Scientist: The target is a STAS domain-containing protein from Neiella: MKMNWQDSALVTELTKQGNRWLLAGAFDRFSLMSVWPQLKALPTGSDITLDLQKLGRVDSAGLAGLVQLRIKAEQQQVALNFENVPQQLCHMAHLFNVDVLLALPRQNTSEVENS

The starting antibody Fv is: VH: EVKLHQSGAELVNPGASVKISCKAPGYISNFLPMEWVKQRPGHGLEWIGEIWPFVDLANYNEKFKDKATFTADTSSNTAYMQLSSLTSDDSAVYYCAKDDFLYWGQGTTVTVSS VL: DIELTQSPSSMYASLGERVTITCKASQDISNQLNWFQQKPGKSPKTLIYHANKLKDGVPSRFSGSGSGQDYSLIISSLEFEDMGIYYCLQDGSYPFTFGGGTKLELK

Structure prediction before any mutation:
């Protein structure tokens, strides 16, 4: 089945409302390079909240972008906070051992009571 | 602190290829892009491109798209740049850089002989 | 491609002098500007990132200022070890581009 191009693409959009930033659409291997220059432009000394409520698709490239963003924020003394993080992203962060670095909740950490 | 170590100098014939390595230690560094830069005497610095090693995602300066190929081995924390079809214009010092150019490798001199 | 124009291309200055080197971008780069020092036979050394943030271990006589399209590197009191070539780099838009360099020599 041939996919309609418009149906298969999410438009990536970064909206900055003061210290509250909304990242919407896709944050994946196809969108990282287009949004990364705007996303990494953290204002030194700010408290930035990155709201991920409107993310539709994310993959390991998006995860890598968040890892670098966290490291840049620490270097620039920007207090960076992630809100409304999709569960898929939390699972990937745990799988690749970057959940603590990103200050994300651990996923699937419950003990198995019946083995 | 990131310490980048590049492979040694290369003397090569025109038309050959060369592969330069850059090691950036640490698991987390595999999530960060490795930048590649060319410097010729009297020509300043040129950005060749970058590779995000964990996701194997390369982004090339259009000028170098047919000249350079980036690869990475995340198990060894090593990124590579291959330069193909070498000419005298490719004689330069090549640098890797990490973390948005905060850390630089020591450089690899490539000399294309006649 | 964003062009970075550095001024001056070369200059002489005396020890203790305040030195200012400028970098003008062809469009707004939102403080995504870095400054490097390069000495003969050495790799570039990062001084300033994000327009005005001093890298750890760099002497406090170095500072960066500017916004939008216009940026400056300032050496408040020149020391002998500050001679070399200074470059700016924008990493705000692909492809990333460097300025042409400023050679700083002792008068």
């Amino acid at each position: 089945m041939k996919m309609n191009w418009q149906d298969s693409a999410l438009v990536t959009e970064l909206t900055k409302q003061g210290n509250r930033w909304l990242l919407a659409g896709a944050f994946d291997r196809f969108s990282l390079m287009s949004v990364w220059p705007q996303l990494k432009a953290l204002p030194t000394g700010s408290d930035i909240t990155l709201d991920l409520q409107k993310l539709g698709r994310v993959d390991s490239a998006g995860l890598a972008g968040l890892v670098q963003l966290r490291i840049k924020a620490e270097q620039q003394q920007v207090a960076l906070n992630f809100e409304n993080v999709p569960q898929q992203l939390c699972h990937m962060a745990h799988l690749f051992n970057v959940d603590v670095l990103l200050a994300l909740p651990r996923q699937n950490t419950s003990e198995v009571e019946n083995s | 602190e990131v310490k980048l170590h590049q492979s040694g100098a290369e003397l090569v014939n025109p038309g050959a290829s060369v592969k330069i390595s850059c090691k950036a230690p640490g698991y987390i560094s595999n999530f960060l892009p490795m930048e590649w830069v060319k410097q010729r005497p009297g020509h300043g610095l040129e950005w060749i491109g970058e590779i995000w090693p964990f996701v194997d995602l390369a982004n090339y300066n259009e000028k170098f798209k047919d000249k350079a190929t980036f690869t990475a081995d995340t198990s060894s924390n090593t990124a590579y740049m291959q330069l193909s079809s070498l000419t005298s214009d490719d004689s330069a010092v090549y640098y890797c850089a990490k973390d948005d150019f905060l850390y630089w490798g020591q450089g690899t001199t490539v000399t294309v002989s006649s | 491609d964003i062009e970075l124009t550095q001024s001056p291309s070369s200059m002489y200055a005396s020890l203790g002098e305040r030195v200012t080197i400028t970098c003008k971008a062809s469009q707004d780069i939102s403080n995504q500007l870095n400054w490097f020092q390069q000495k003969p036979g050495k790799s570039p050394k990062t001084l300033i990132y994000h327009a005005n943030k001093l890298k750890d271990g760099v002497p406090s006589r170095f500072s960066g200022s500017g916004s939008g399209q216009d940026y400056s590197l300032i050496i408040s009191s020149l020391e002998f070890e500050d001679m070399g070539i200074y470059y700016c780099l924008q990493d705000g838009s692909y492809p990333f581009t460097f300025g042409g360099g400023t050679k700083l020599e002792l008068k």

Colleague: All structures and changes in binding here are predictions, not measurements.

Scientist: The first step is H:L32W, numbering sequentially along each chain, with H: for heavy, L: for light and target residues unprefixed. H:Leu32, in CDR-H1, rests against Gln68 and Ile71. Does the mutation strengthen predicted binding?

Colleague: No, predicted binding gets far weaker. No reliable bound arrangement emerges, but tryptophan may be too bulky to sit against this target helix.

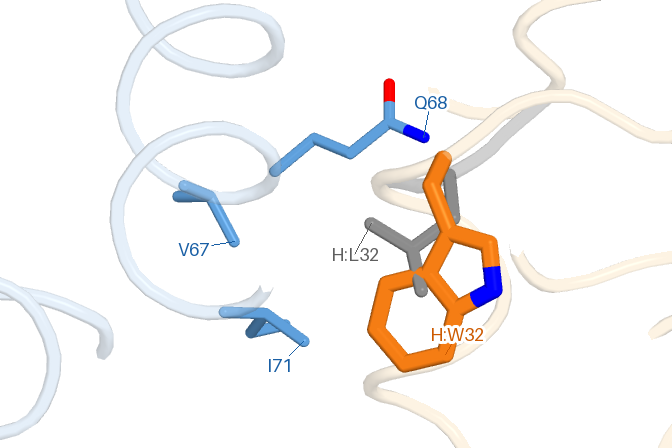
H:L32W beside Val67, Gln68 and Ile71, with the old side chain gray, the new one orange and target residues blue. Dashes in these pictures mark polar contacts in a single prediction; the text follows the consensus of the predictions, so the two can differ.

Scientist: L:Gln32 in CDR-L1 touches Ala41, and L:Lys53 in CDR-L2 hydrogen-bonds to Gln77. What happens to predicted affinity with L:Q32Y and L:K53S together?

Colleague: Predicted affinity falls, and the binder's placement is uncertain. Tyrosine might crowd the surface, or serine might not reach Gln77; the pair cannot tell us which matters.

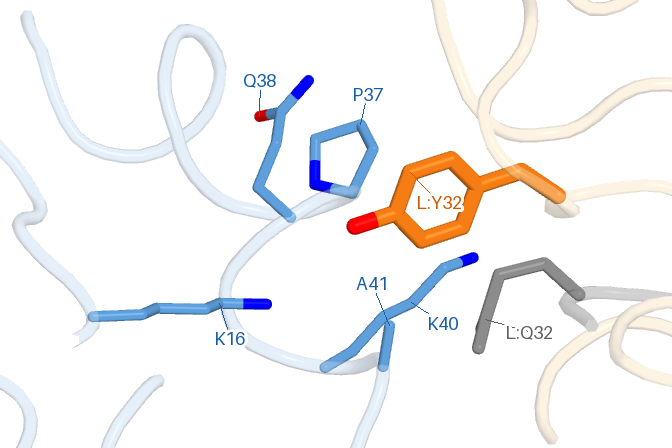
L:Q32Y near Pro37, Lys40 and Ala41.

Scientist: H:Leu57 in CDR-H2 lies against Met33. Is the H:L57N variant expected to lose affinity?

Colleague: Yes, a large loss is expected. There is no dependable structure, though a polar amide is probably a poor substitute for leucine beside a greasy methionine.

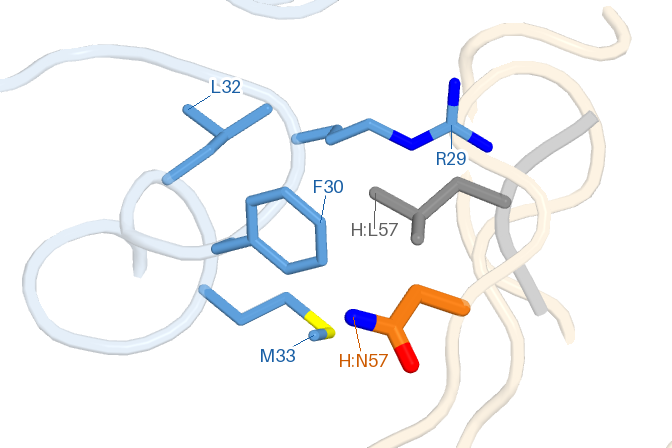
H:L57N near the target's Arg29, Leu32 and Met33.

Scientist: H:Asp100 in CDR-H3 forms salt bridges with Lys40 and Lys72. Would H:D100G be preferred over the baseline, still our starting design?

Colleague: No, the baseline is predicted to bind far better. The variant cannot be placed with confidence. Glycine removes the charge that pairs with those lysines and may also loosen the loop.

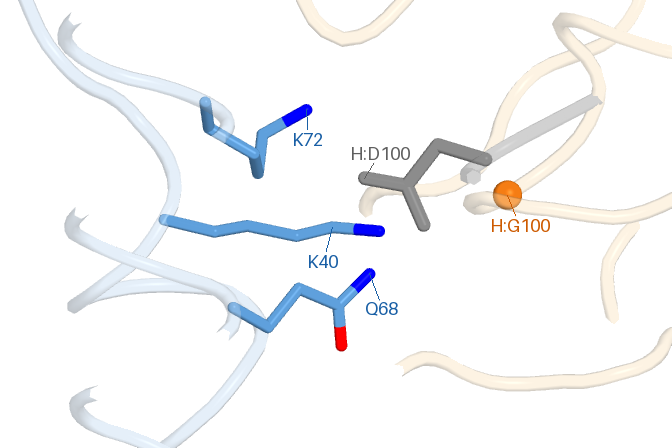
H:D100G laid onto the earlier design's pose, with Lys40, Gln68 and Lys72.

Scientist: Its neighbor H:Asp99 hydrogen-bonds to Gln75. Does H:D99L strengthen the modelled hold on the target?

Colleague: Yes, modelled binding strengthens, and this becomes the baseline. H:Leu99 only grazes Ile71 and Gln75, while H:Leu57 picks up the target's Leu32. A nonpolar side chain may suit the surroundings of Ile71 better than a charge, which is costly to strip of water.

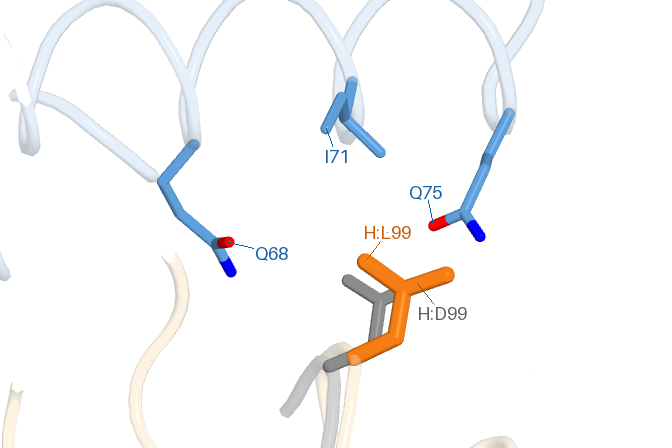
H:D99L beside Gln68, Ile71 and Gln75.

Scientist: H:Tyr27 in CDR-H1 leans on the target's Phe96 and hydrogen-bonds to its backbone. What happens to computed affinity with H:Y27R?

Colleague: Computed affinity falls sharply. Arginine finds no lasting partner on the target, and H:Leu57 leaves the target's Leu32, although L:Lys53 regains its bond to Gln77. A flexible, charged side chain apparently cannot replace the aromatic packing.

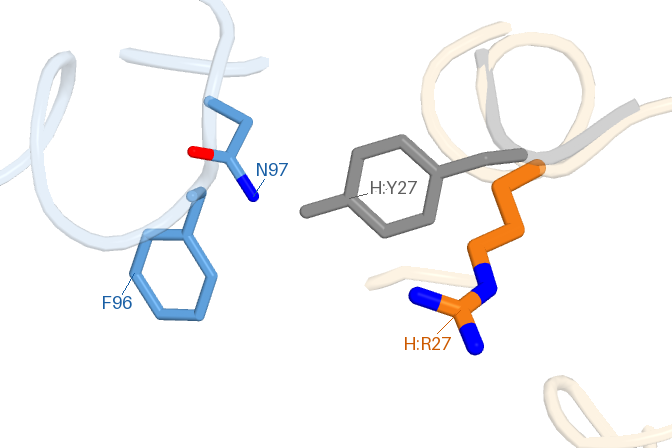
H:Y27R near the target's Phe96 and Asn97.

Scientist: In CDR-H2, H:Phe54 contacts the target's Ser60 and Phe96, and H:Leu57 its Leu32 and Met33. Does combining H:F54G with H:L57I lose predicted affinity?

Colleague: Yes, the predicted loss is large, with no trustworthy complex to inspect. Removing the ring could leave a gap, and isoleucine could fit differently, but their effects are not separated.

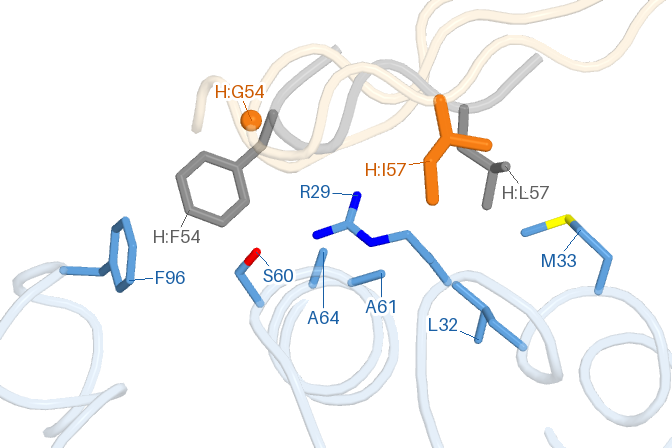
H:F54G and H:L57I with the target's Leu32, Met33, Ser60 and Phe96.

Scientist: H:Asn59, also in CDR-H2, touches Met33. Would H:N59I be preferred over the baseline?

Colleague: No, the baseline is expected to bind far better. Isoleucine still touches Met33, but H:Trp52 loses Met33 and Gln68, and H:Leu57 loses Met33. The branched side chain may disturb its neighbors' packing, despite being more hydrophobic.

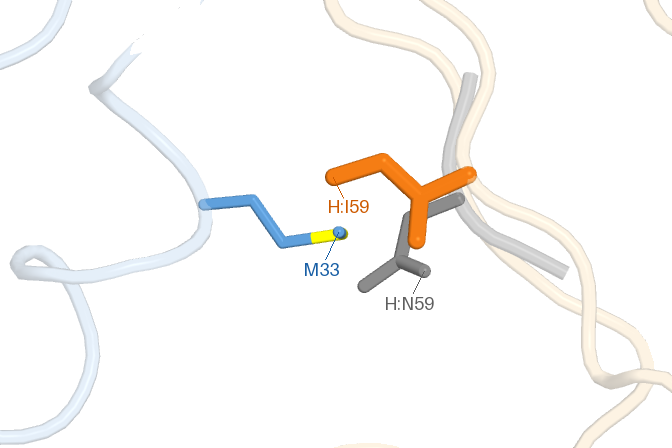
H:N59I beside Met33.

Scientist: L:Phe96 in CDR-L3 just brushes Lys40. Does L:F96W strengthen predicted binding?

Colleague: Yes, predicted binding is stronger, and the mutation joins the baseline. L:Trp96 settles against Pro37. Its larger ring system probably reaches a nonpolar surface that phenylalanine leaves uncovered.

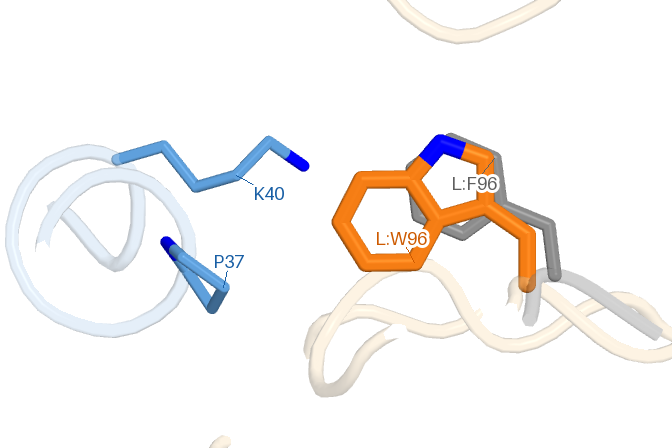
L:F96W with Pro37 and Lys40.

Scientist: H:Leu99 now sits against Ile71 and Gln75. What happens to modelled affinity with the reversion H:L99D?

Colleague: Modelled affinity falls, so leucine stays. Aspartate recovers the hydrogen bond to Gln75, but H:Asp100 loses its salt bridge with Lys40. That hydrogen bond seems not to repay the lost packing and charge pairing.

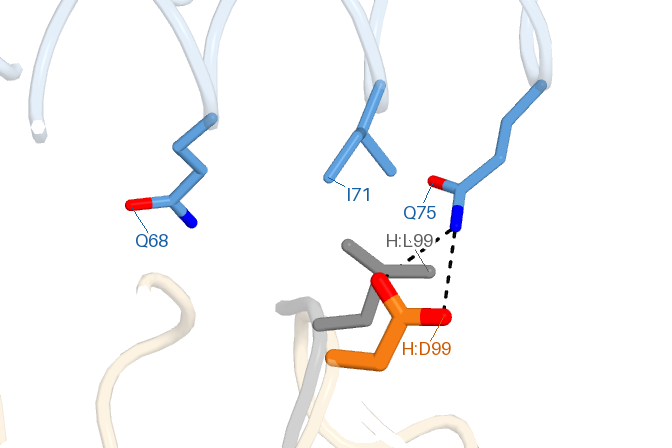
H:L99D beside Gln68, Ile71 and Gln75.

Scientist: H:Leu32 contacts Gln68 and Ile71, and H:Leu99 contacts Ile71 and Gln75. Does a variant with H:L32I and H:L99A lose computed affinity?

Colleague: Yes, the computed loss is large. H:Ile32 keeps both partners, but H:Ala99 hardly reaches Gln75. The H:Tyr27 bond to the target backbone and the H:Asp100 bridge to Lys40 also disappear. Alanine may be too small, though this step alone cannot assign blame.

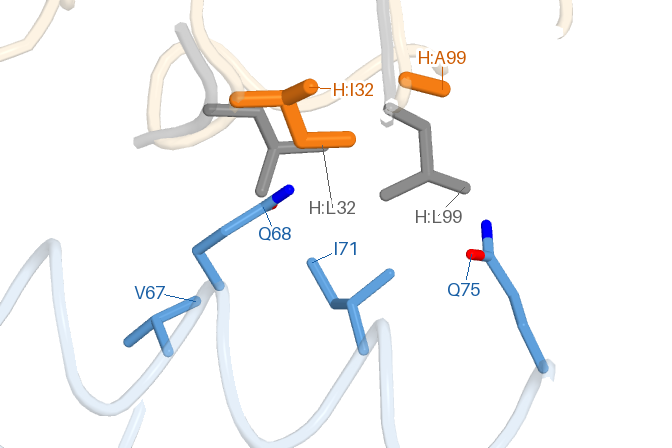
H:L32I and H:L99A with Gln68, Ile71 and Gln75.

Scientist: Would H:L32I alone, changing that leucine against Gln68 and Ile71, be preferred over the baseline?

Colleague: No, neither is predicted to bind better, and leucine stays. Isoleucine keeps Ile71 but not Gln68, so a similarly sized aliphatic residue seems acceptable. That points to H:L99A, alone or in combination, as the previous step's problem.

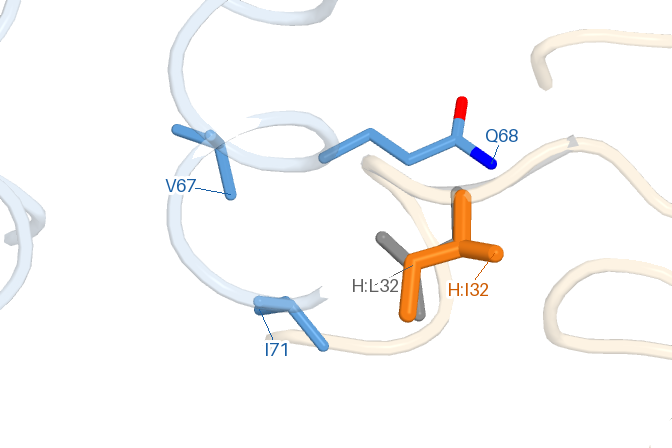
H:L32I beside Val67, Gln68 and Ile71.

Scientist: H:Asp100 pairs with Lys40 and Lys72, while L:Asn52 in CDR-L2 has no consistent target contact. Do H:D100P and L:N52D together strengthen modelled binding?

Colleague: No, modelled binding gets far weaker, and how the variant sits is unclear. Losing the salt bridges is a plausible cause, as with glycine, but proline's rigidity or the new light-chain charge could contribute.

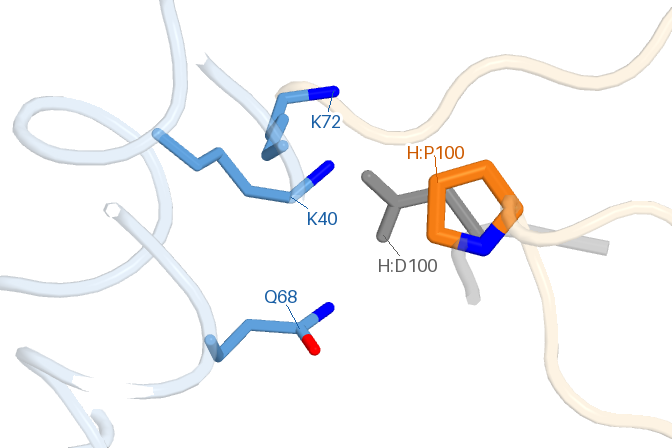
H:D100P laid onto the earlier design's pose, with Lys40, Gln68 and Lys72.

Scientist: H:Trp52 in CDR-H2 nestles among the target's Leu32, Met33, Trp36, Ala64, Gly65 and Gln68, while H:Leu99 meets Ile71 and Gln75. What happens to predicted affinity with H:W52L and H:L99S?

Colleague: Predicted affinity falls steeply, and the binder sits differently. H:Leu52 now meets the target's Ser60, Ala64 and Phe96, while H:Ser99 touches Arg29 and makes a backbone hydrogen bond with it. Tryptophan may anchor the original orientation, but either mutation could contribute.

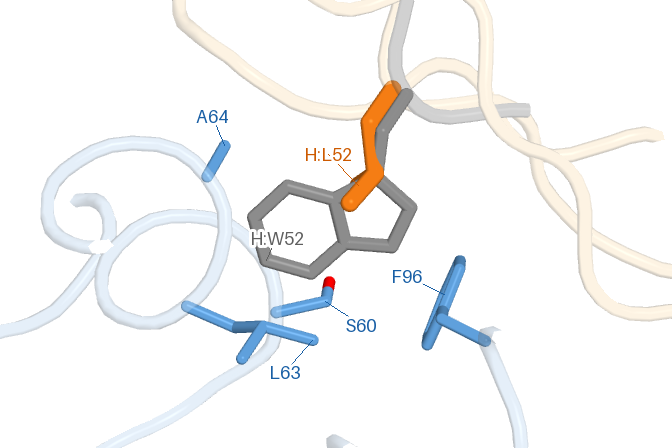
H:W52L with the old binder laid onto the new pose, near the target's Ser60, Ala64 and Phe96.

Scientist: L:Asp91 in CDR-L3 makes a salt bridge and a backbone hydrogen bond with Lys40. Is L:D91Q expected to lose affinity?

Colleague: No, expected affinity is roughly preserved, and the baseline stays. Glutamine simply rests against Lys40, while H:Leu57 loses contact with Arg29 and H:Leu99 with Gln75. This charge may be dispensable because H:Asp100 also pairs with Lys40.

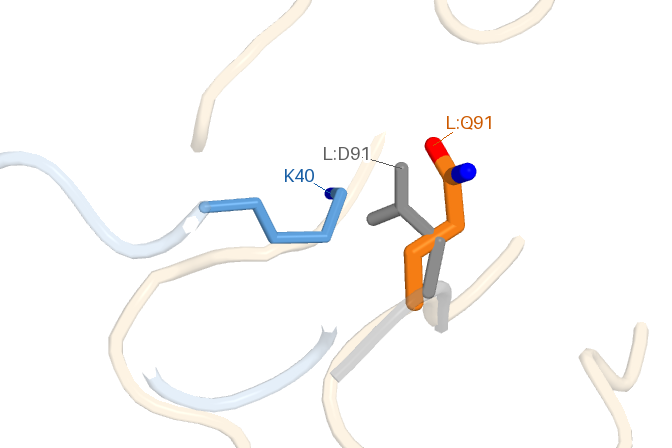
L:D91Q beside Lys40.

Scientist: H:Pro33 in CDR-H1 lies against Gln68, and L:Lys53 now only skims Thr44 and Gln77. Would H:P33S with L:K53L be preferred over the baseline?

Colleague: Yes, it is predicted to bind better, and both mutations carry forward. H:Ser33 hydrogen-bonds to Gln68, L:Leu53 fits against Thr44 and Gln76, and framework residue L:Tyr49 adds packing with Gln75. The gain could come from the hydroxyl, the closer light-chain fit, or both.

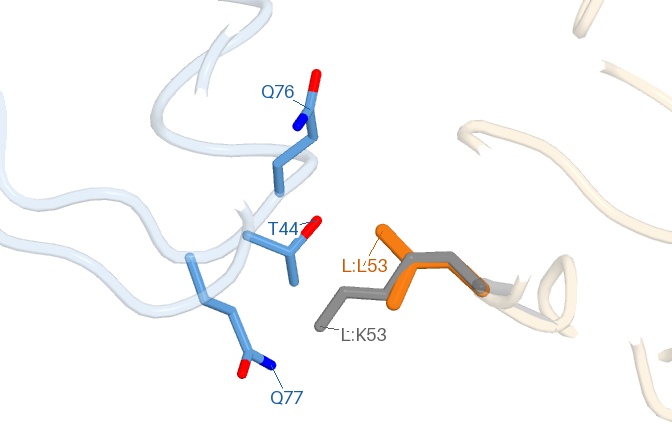
L:K53L with Thr44, Gln76 and Gln77.

Scientist: L:Tyr94 in CDR-L3 covers Met33 and Pro37. Does L:Y94R strengthen computed binding?

Colleague: No, computed binding gets far weaker. Arginine touches Met33 and bonds to its backbone, and contacts appear from H:Glu50 to Met33, H:Phe54 to Ser60 and L:Asp91 to Lys40. Those gains do not explain the result; losing the ring against Pro37 and putting charge on a nonpolar patch might.

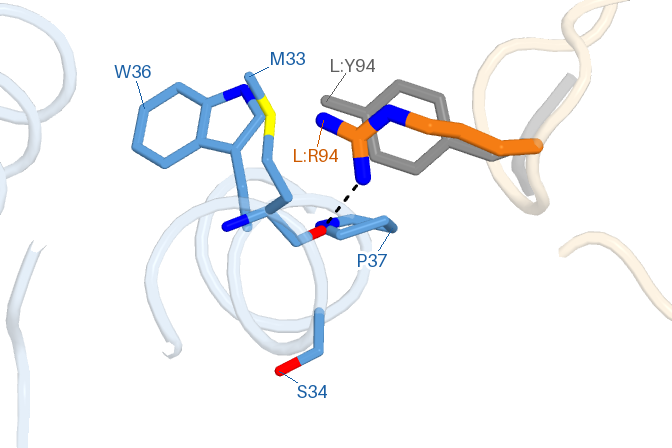
L:Y94R near Met33, Trp36 and Pro37.

Scientist: H:Leu57 now contacts the target's Arg29, Leu32 and Met33. What happens to predicted affinity with H:L57S?

Colleague: Predicted affinity falls, so leucine stays. Serine makes only glancing contact with Arg29 and Met33, although H:Phe31 gains the target's Phe96. As with asparagine, a polar residue seems unable to replace leucine's packing.

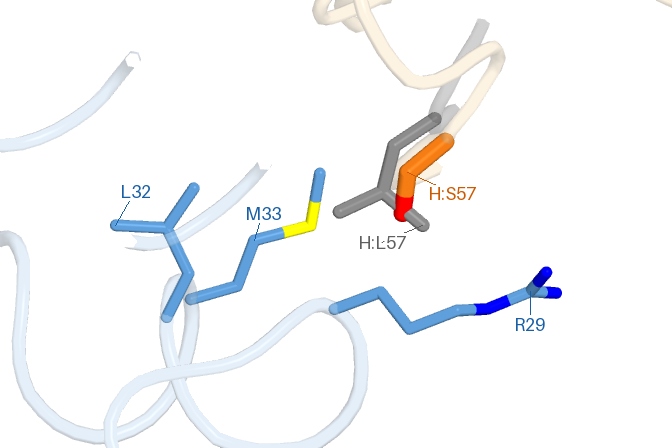
H:L57S near the target's Arg29, Leu32 and Met33.

Scientist: Which design comes out best overall?

Colleague: The one carrying H:P33S, H:D99L, L:K53L and L:F96W, which has a confidently modelled interface and is predicted to bind far better than the start: VH: EVKLHQSGAELVNPGASVKISCKAPGYISNFLSMEWVKQRPGHGLEWIGEIWPFVDLANYNEKFKDKATFTADTSSNTAYMQLSSLTSDDSAVYYCAKLDFLYWGQGTTVTVSS VL: DIELTQSPSSMYASLGERVTITCKASQDISNQLNWFQQKPGKSPKTLIYHANLLKDGVPSRFSGSGSGQDYSLIISSLEFEDMGIYYCLQDGSYPWTFGGGTKLELK

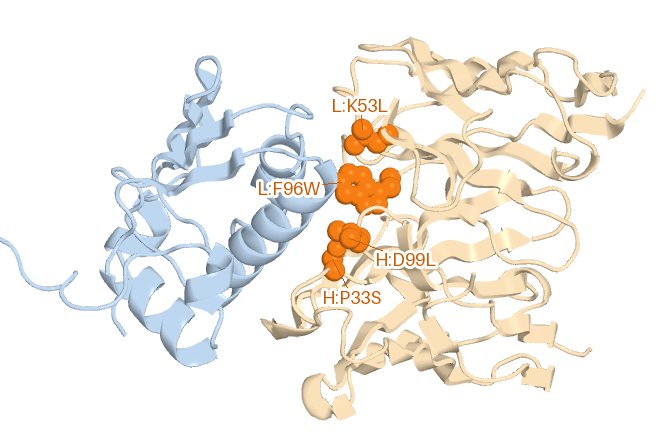
The whole final complex, with the target pale blue, the binder pale orange and side chains that differ from the start as orange spheres.

Scientist: What does this target want from a binder?

Colleague: The predictions favor well-fitted nonpolar cover around Met33 and Pro37: leucine at H:57 and aromatic rings at L:94, L:96 and probably H:52. Near Ile71 they favor leucine or isoleucine at H:32 and leucine at H:99, while H:Phe31 and H:Phe54 cover the target's Val67, Val98 and Phe96 region. Aspartate at H:100 is favored for Lys40 and Lys72, whereas L:91 tolerates neutral glutamine. H:Ser33 and L:Leu53 are supported as a pair.

They disfavor tryptophan at H:32, small polar residues at H:57, isoleucine at H:59 and removing the acid at H:100. Arginine also fares poorly in place of L:Tyr94 or H:Tyr27, even though the latter is not among the final design's main contacts.